Editing a nanobody against enterobactin esterase

A tyrosine on one of the target's helices, with a histidine one turn further along, marked the site studied here. The target was enterobactin/ferric enterobactin esterase from Enterobacterales, possibly a single domain of it, and the binder was a 117-residue nanobody.

Target sequence: MKAIAPFSDRGDRTVVAGQSFGGLSALYAGLHWPERFGCVLSQSGSYWWPHRGGQQEGVLLEKLKAGEVSAEGLRIVLEAGIREPMIMRANQALYAQLHPIKESIFWRQVDGGHDALCWRGGLMQGLIDLWQPLFHDRS

Starting nanobody: QVQLQESGGGLVQAGGSLRLSCAASGSTFSFNYQGWYRQAPGKQRELVAVILGDGPIYADSVKGRFTISRDNAKNTVYLQMDSLRPEDTAVYYCNADDNGPGSRNYWGQGTQVTVSS

Predicted complex (target, then binder):
């Protein structure tokens, strides 16, 4: 997990970001400490964990489906590449679960894989997607 | 402007079948995510089924009973609902999301499905 806090000391506007296992950790942090990490940017998140092979859902998705944790109040960007099919499917399953309860979740499919160059390109767009509603919603 | 129009809802006896349709209209039809969600009275909107590039994802409660499919020529997504149960009673919403800048998300107005015992 890599945490980025590019804005003020307001926790609900603090972005935590990560790739691969860092993406899983970023969402975990947002779900458990939303007052401190209110915005999540996950790139190629390892949401299959711990069940490699893809036949079982990852533990975080199971907890969300069971209602043991809630994404209420979070702003989330999920990104995955077309050349990482196990990760792609795990991210899409997570998005499908989160989508109906949140207006602040964004999904991005990119033409890329599990690598830093794809993630560098997506980071800026992900931050823009997270921040657009914050700046617009300041009535 | 993209619009999603659901059809096919109605009243049906338990054990029966319905087929929902969702036709997309407008200038943009390249969706990377399409599917169906439902909301019963007093409950949160929940996943039913989504169709992705490598196949569908179904909610556990509908696996084996519901089938999602897409007709690309008509830009229409279908939900075949078999072996319906009273617990399937809800408003069913069509959803589509594209992979453009800003990730545009579209919802239909919903179609009522009522399953009587």
């Amino acid at each position: 997990m890599k945490a980025i806090a590019p804005f003020s000391d307001r926790g609900d506007r603090t972005v935590v970001a990560g790739q691969s296992f860092g993406g899983l950790s970023a969402l975990y942090a947002g779900l458990h400490w939303p007052e401190r990490f209110g915005c999540v940017l996950s790139q190629s998140g390892s949401y299959w964990w711990p069940h490699r092979g893809g036949q079982q859902e990852g533990v975080l998705l199971e907890k969300l489906k069971a209602g043991e944790v809630s994404a209420e109040g979070l702003r989330i960007v999920l990104e995955a590449g077309i050349r990482e099919p196990m990760i792609m499917r795990a991210n899409q399953a997570l998005y499908a679960q989160l989508h109906p309860i949140k207006e602040s979740i964004f999904w991005r499919q990119v033409d890329g894989g599990h690598d830093a160059l794809c993630w560098r390109g997506g980071l800026m767009q992900g931050l823009i997607d997270l921040w657009q509603p914050l700046f617009h919603d300041r009535s | 402007q993209v619009q999603l129009q659901e059809s096919g809802g109605g009243l049906v006896q338990a054990g029966g079948s319905l087929r929902l349709s969702c036709a997309a209209s407008g200038s943009t039809f390249s969706f990377n995510y399409q599917g169906w969600y439902r909301q019963a009275p007093g409950k949160q909107r929940e996943l039913v089924a989504v169709i992705l590039g490598d196949g569908p994802i179904y909610a556990d409660s509908v696996k084996g009973r519901f089938t999602i499919s897409r007709d690309n020529a008509k830009n229409t997504v279908y939900l075949q609902m078999d072996s319906l149960r009273p617990e399937d009673t809800a408003v069913y919403y069509c959803n589509a999301d594209d992979n453009g800048p800003g990730s545009r998300n579209y919802w239909g107005q919903g179609t009522q499905v009522t399953v009587s015992s």

All structures and outcomes here are model predictions, so experiments might tell a different story. Residues are numbered sequentially along each chain, not by an antibody scheme.

At the start, the nanobody's CDR1 and CDR2 loops lay against the target helix carrying Gln92, Tyr95, Ala96 and His99. Its framework covered target His99 and Pro100, while CDR3 reached a strand at target Trp107 and Gln109. Each mutant was built on, and compared with, the best design so far, called the template. Edits always refer to the nanobody.

Mutant 1. Asp97Ser + Gly102Ala, both in CDR3, scored about level with the starting template, which was kept. Asp97 had hydrogen-bonded to target Tyr95, whereas the shorter serine only grazed it. Ala102 found no steady partner, and the binder's Asn99 lost its hold on target Gln109. These polar contacts apparently contributed little, perhaps because water could replace them.

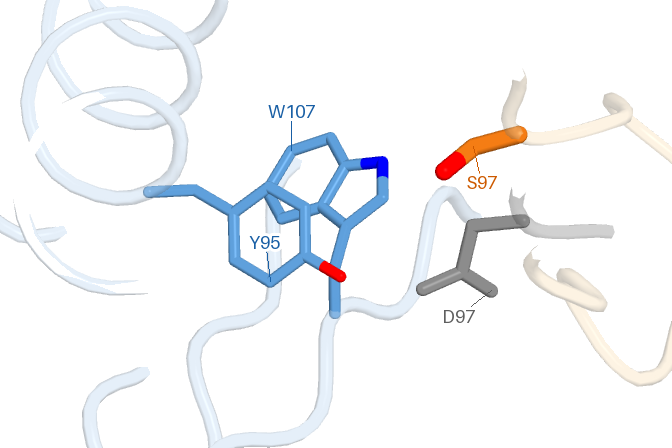
Asp97Ser near target Tyr95 and Trp107, with the old side chain in gray, the new one in orange and target residues in blue. The close-ups each come from a single predicted structure, whose polar contacts are dashed; some don't hold up in repeat predictions, and the text doesn't count them.

Mutant 2. Tyr33Leu + Asp54Gly brought a predicted gain and became the template. In CDR1, leucine packed on target Tyr95 and Ala96 as the tyrosine had. In CDR2, Asp54 gave up a salt bridge with target Arg89, and the glycine hydrogen-bonded to that residue through its backbone. The binder's Asn99 again let go of target Gln109. A more compact side chain or a more flexible loop may have eased the fit, but the contacts did not settle which edit helped.

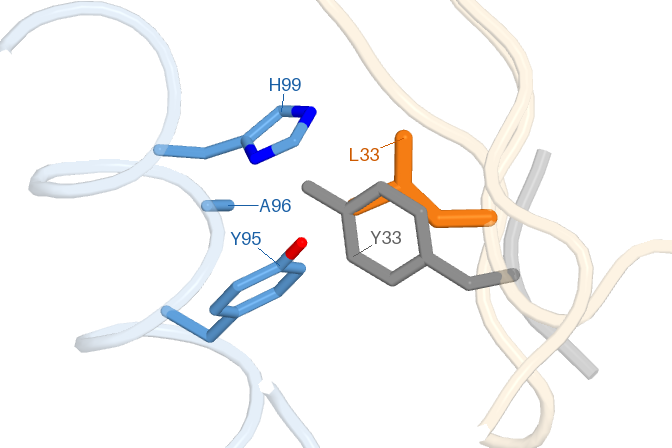
Tyr33Leu beside target Tyr95, Ala96 and His99.

Mutant 3. Ile57Leu + Gly100Ala made no appreciable difference to the prediction, and neither edit was kept. Ile57 in CDR2 had packed on target Gln92 and Ala93, while leucine retained only Ala93. Framework Leu47 also came away from target Ala96. Position 100 in CDR3 had no steady contact before or after. This patch of helix seemed to tolerate a reshaped aliphatic side chain.

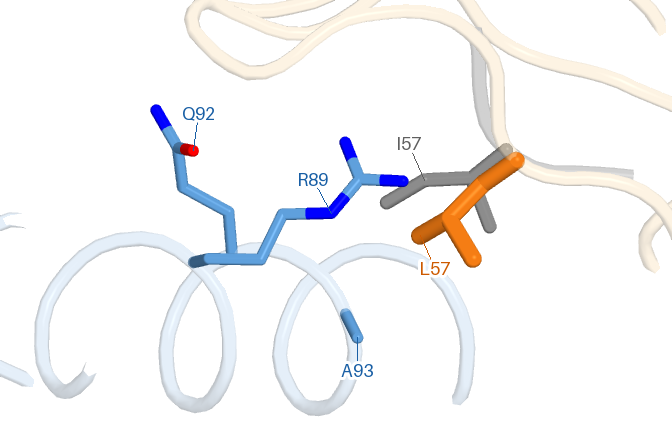
Ile57Leu with target Arg89, Gln92 and Ala93.

Mutant 4. With Leu52Tyr + Gly100Ala, the score stayed roughly where it was, and so did the template. Tyrosine preserved the packing of this CDR2 position on target Gln92 and added a hydrogen bond to that residue's backbone. Framework Tyr37, however, stopped packing on target His99, and Ala100 again had no steady partner. The new bond may have been offset by the lost packing.

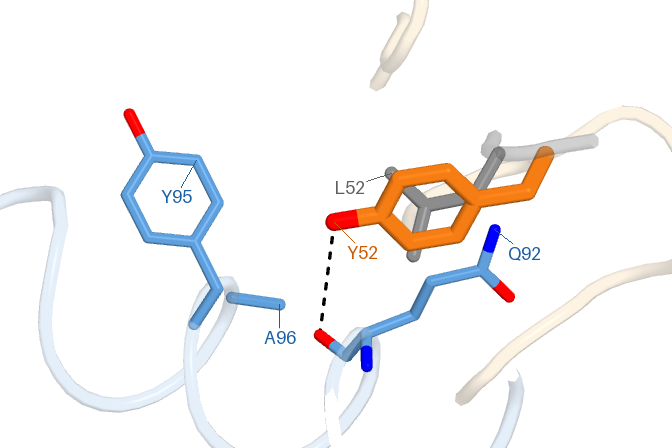
Leu52Tyr next to target Gln92, Tyr95 and Ala96.

Mutant 5. Gly55Asn + Ser103Arg scored above the template and replaced it. Gly55 in CDR2 had hardly reached target Arg89, but asparagine packed on Arg89 and Gln92 and hydrogen-bonded to Gln92. In CDR3, Ser103 had only brushed target Phe106, whereas arginine packed on that ring and bonded to the backbone of target Ile105. The binder's Leu52 gained a backbone hydrogen bond to target Gln92 and its Ile57 reached target Ala96, though its Pro56 lost a backbone bond to target Arg89. Both edits turned marginal positions into real contacts, so either could have supplied the gain.

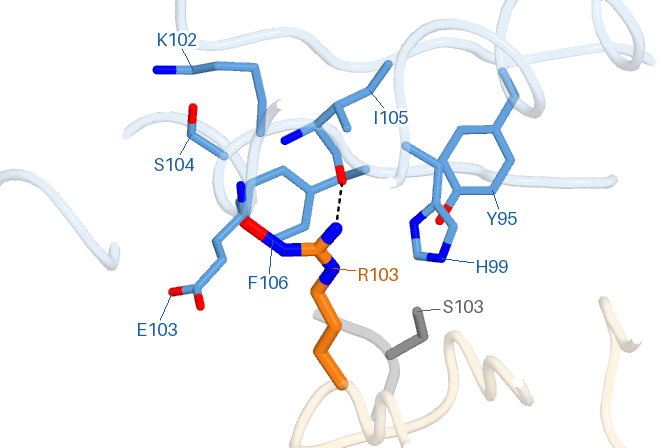
Ser103Arg among target residues including Tyr95, His99, Ile105 and Phe106.

Mutant 6. Asn32Trp + Asn95Gln caused a large predicted loss and was discarded. In CDR1, the bulky tryptophan merely traded a faint touch on target Trp107 for one on Gln109. Asn95 in CDR3 had hydrogen-bonded to target His99, but glutamine, one methylene longer, lost that bond and only skimmed target Lys102. The binder's Asp97 and Asn99 also stopped packing on target His99 and Trp107, respectively. The histidine may have required a partner of exact length, although the tryptophan could also have disturbed the loops.

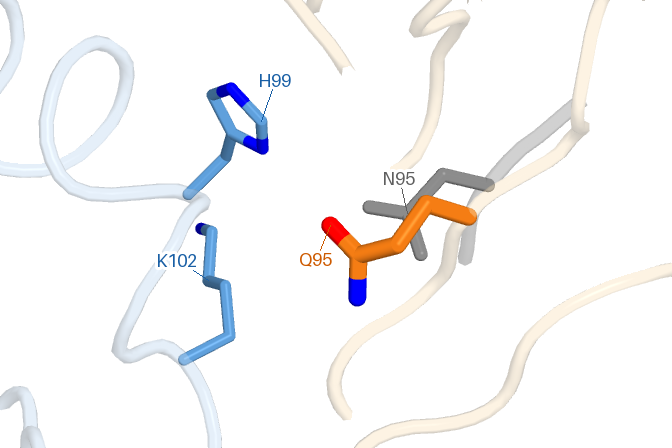
Asn95Gln with target His99 and Lys102.

Mutant 7. A predicted gain followed Gly53Asp + Asp97Leu, and both edits were carried forward. Gly53 in CDR2 had made only glancing contacts, while aspartate hydrogen-bonded to target Trp107 and packed on Gln109. Leu97 gave up the aspartate's bond to target Tyr95 and packed on Tyr95, His99 and Phe135. A nonpolar side chain plausibly suited these rings, which fitted the earlier tolerance of serine, but the edits were not separated. Elsewhere, the binder's Leu52 picked up packing on target Trp107 as its Asn99 lost it. The binder's Asp60 also lost its salt bridge with target Lys65, and its Arg104 came close to the like-charged target Arg138.

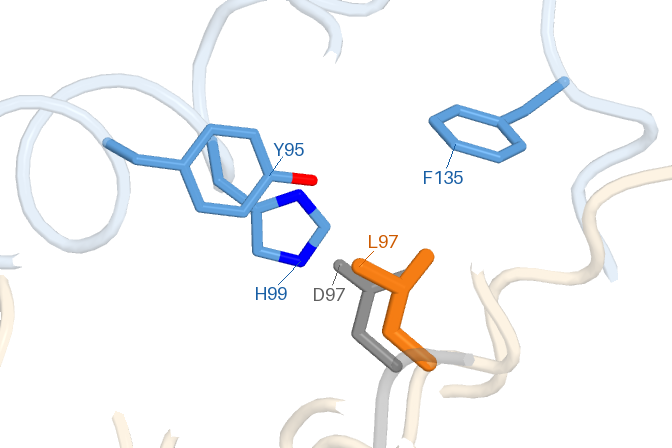
Asp97Leu amid target Tyr95, His99 and Phe135.

Mutant 8. Arg103Glu + Arg104Ser + Asn105Gln, all in CDR3, scored far below the template and went no further. In the template, Arg103 packed on target Phe106 and Phe135 and formed a salt bridge with Asp129, all of which glutamate exchanged for fleeting touches. Ser104 ended the unfavorable approach to target Arg138 but made no steady contact. Gln105 bonded to and packed on target His99, replacing a backbone bond to Arg138, while the binder's Leu97 came off His99. Reversing the charge at 103 was a likely cause, though the other edits may have shared the blame.

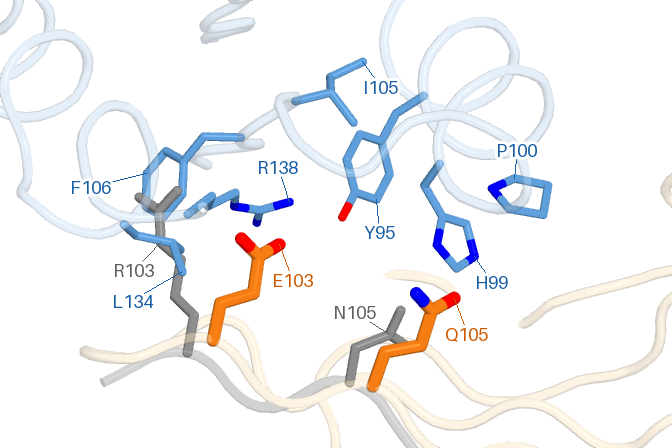
Arg103Glu and Asn105Gln with target residues including Tyr95, His99, Phe106 and Arg138.

Mutant 9. Leu52Ile + Leu97Asp + Arg104Ala gave a predicted loss, so the template stood. Ile52 kept the leucine's contacts and added packing on target Tyr95 and Ala96, although the binder's Ile57 left Ala96. Asp97 recovered its hydrogen bond to target Tyr95 but no longer packed on Tyr95 or Phe135, and Ala104 had no steady partner. New contacts from the binder's Asn99 to target Phe106 and from its Arg103 to the backbone of target Ile105 did not compensate. The result was consistent with a preference for leucine at 97, without proving it.

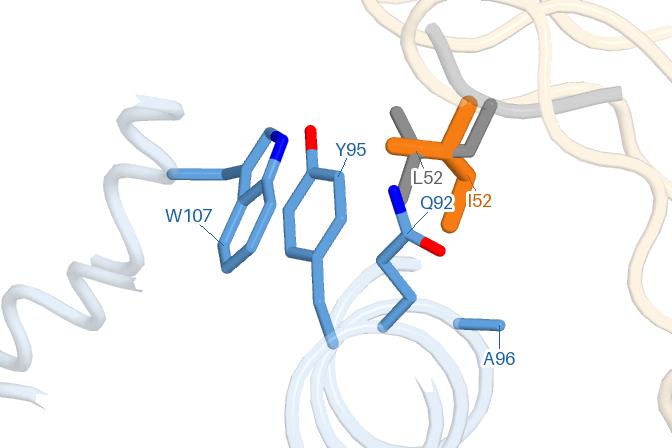
Leu52Ile beside target Gln92, Tyr95, Ala96 and Trp107.

Mutant 10. Pro56Ile + Asn99Glu scored neither clearly above nor below the template and was set aside. Pro56 in CDR2 had no steady contact, while isoleucine made a backbone hydrogen bond to target Arg89. Asn99 in CDR3 had bonded to the backbone of target Trp107, which the glutamate scarcely touched. The bond gained and the bond lost may have cancelled.

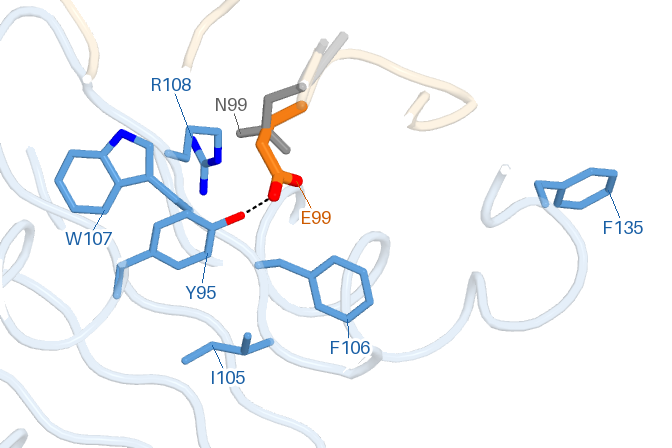
Asn99Glu near target Tyr95, Phe106, Trp107 and Phe135.

Mutant 11. For Phe29Ser + Gly102Arg, the prediction was essentially unchanged, and the template remained. Neither position, in CDR1 and CDR3 respectively, held a steady target contact before or after. The binder's Ile57 slipped off target Ala93, and its Arg104 moved away from target Arg138. Even sharp changes in size and charge seemed to matter little where the side chains did not engage the target.

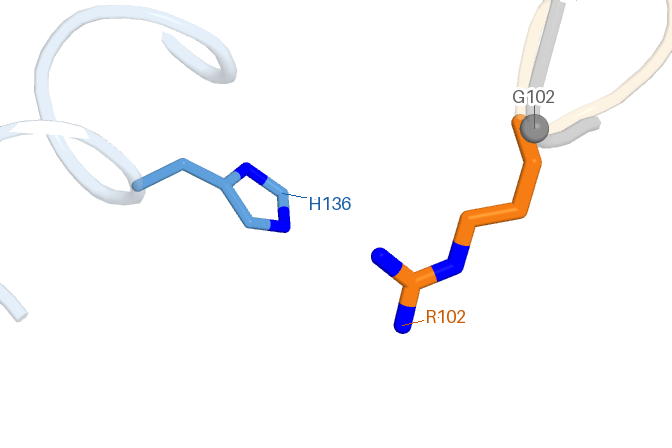
Gly102Arg in the vicinity of target His136.

Mutant 12. Arg103Ala + Arg104Asn fell below the template in score and was dropped. Alanine could not reproduce the packing of Arg103 on target Phe106 and Phe135, or its salt bridge with Asp129. Asn104 removed the like-charge pairing with target Arg138 and formed nothing steady. As in mutant 8, the loss could be read as the cost of removing Arg103, but both mutants also changed Arg104.

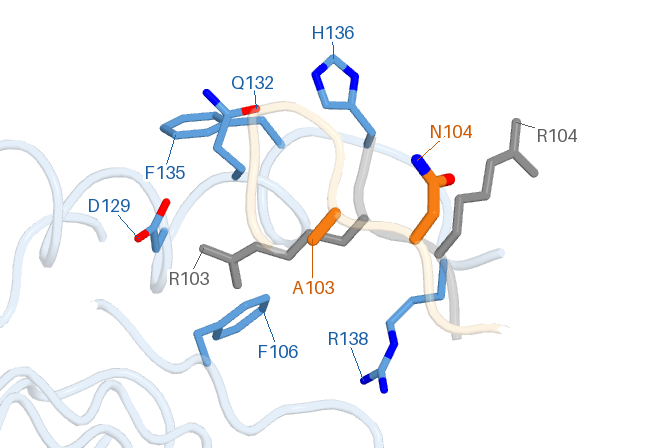
Arg103Ala and Arg104Asn with target residues including Phe106, Asp129, Phe135 and Arg138.

Mutant 13. The pair Asn55Asp + Arg104Asn led to a predicted loss and was not adopted. Aspartate bonded to and packed on target Gln92 just as the asparagine had. Asn104 again had no steady partner, and the binder's Ile57 lost target Ala93. The contacts explained little here. An added negative charge near the binder's Asp53 may have been costly, or Arg104 may have been more useful than its position beside target Arg138 suggested.

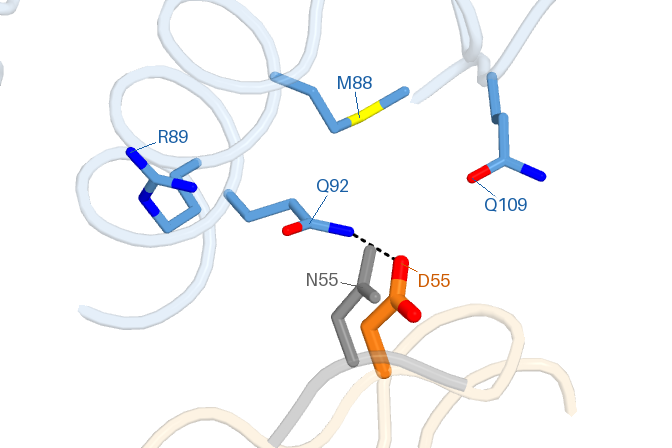
Asn55Asp with target Met88, Arg89, Gln92 and Gln109.

Mutant 14. Gln34Leu + Asp98Ser + Asn99Glu scored above the template and took its place. Positions 34 in CDR1 and 98 in CDR3 had no steady target contact before or after. Glu99 retained the bond to the backbone of target Trp107, added a hydrogen bond to Tyr95, and packed on Tyr95, Phe106 and Trp107. The binder's Arg103 bonded to the backbone of target Ile105, and its Arg104 left target Arg138. Framework Leu47 and Asp60 gained packing on target Gln97 and Glu57, respectively. Because the same glutamate had made little contact in mutant 10, its companions may have helped position the loop, perhaps by removing the neighboring charge at 98.

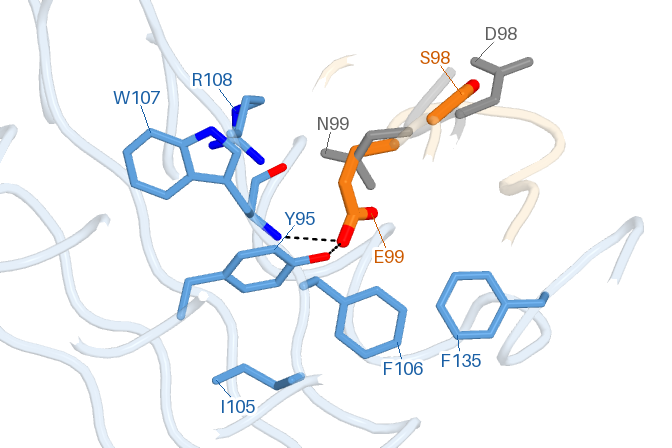
Asn99Glu and Asp98Ser near target Tyr95, Phe106, Trp107 and Phe135.

Mutant 15. Asp53Leu + Arg104His produced a large predicted loss and was rejected. In the template, Asp53 hydrogen-bonded to target Trp107 and packed on Gln109, while Arg104 now formed a salt bridge with target Asp137. Leucine cannot accept such a hydrogen bond, and histidine is shorter than arginine and mostly uncharged. The mutant could not be placed reliably on the target, however, so its contacts were unknown and these explanations remained tentative.

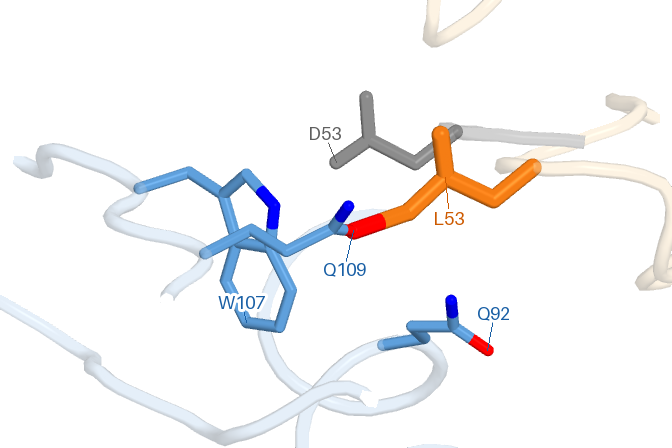
Asp53Leu with target Gln92, Trp107 and Gln109.

The best design overall was mutant 14, which scored far above the start and had a confidently predicted interface. It carried Tyr33Leu + Gln34Leu + Gly53Asp + Asp54Gly + Gly55Asn + Asp97Leu + Asp98Ser + Asn99Glu + Ser103Arg.

Final nanobody: QVQLQESGGGLVQAGGSLRLSCAASGSTFSFNLLGWYRQAPGKQRELVAVILDGNPIYADSVKGRFTISRDNAKNTVYLQMDSLRPEDTAVYYCNALSEGPGRRNYWGQGTQVTVSS

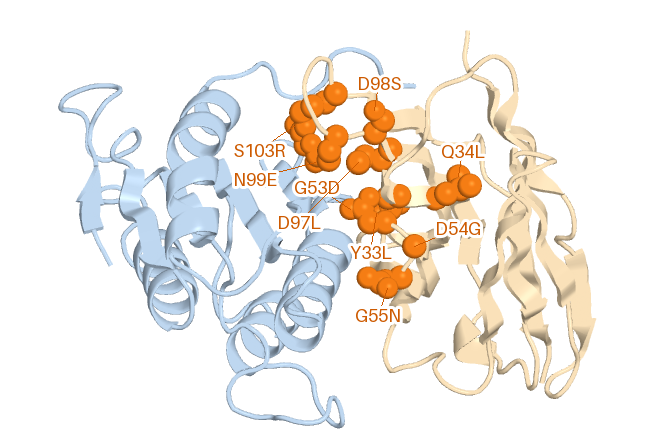
The whole final complex, with the target in pale blue, the binder in pale orange and side chains that differ from the start as orange spheres.

Against this target, the predictions favored a binder that covered the rings of Tyr95, His99, Phe106, Trp107 and Phe135 and bonded to polar groups around them. In the nanobody's CDR3, that meant a short amide at 95 for target His99, a nonpolar leucine at 97, and a glutamate at 99 when accompanied by Leu34 and Ser98. The long arginine at 103 lay on the target's phenylalanines and bonded to its backbone, while binder residues 104 to 107 held the target's tail from Asp137 to Ser139.

In CDR2, the favored design placed aliphatic side chains at 52 and 57 against the helix, an aspartate at 53 for target Trp107, and a neutral amide at 55 for target Gln92. Framework Tyr37, Leu47 and Trp107 covered the target from Ala96 to Pro100.

The predictions argued against lengthening binder Asn95, returning a charge to 97, making 53 nonpolar or 55 acidic, and replacing either Arg103 or Arg104. Every mutant lacking Arg104 scored below its template, even when that residue's only visible contact looked unfavorable. Since no edit was tested alone, these preferences were best supported as combinations.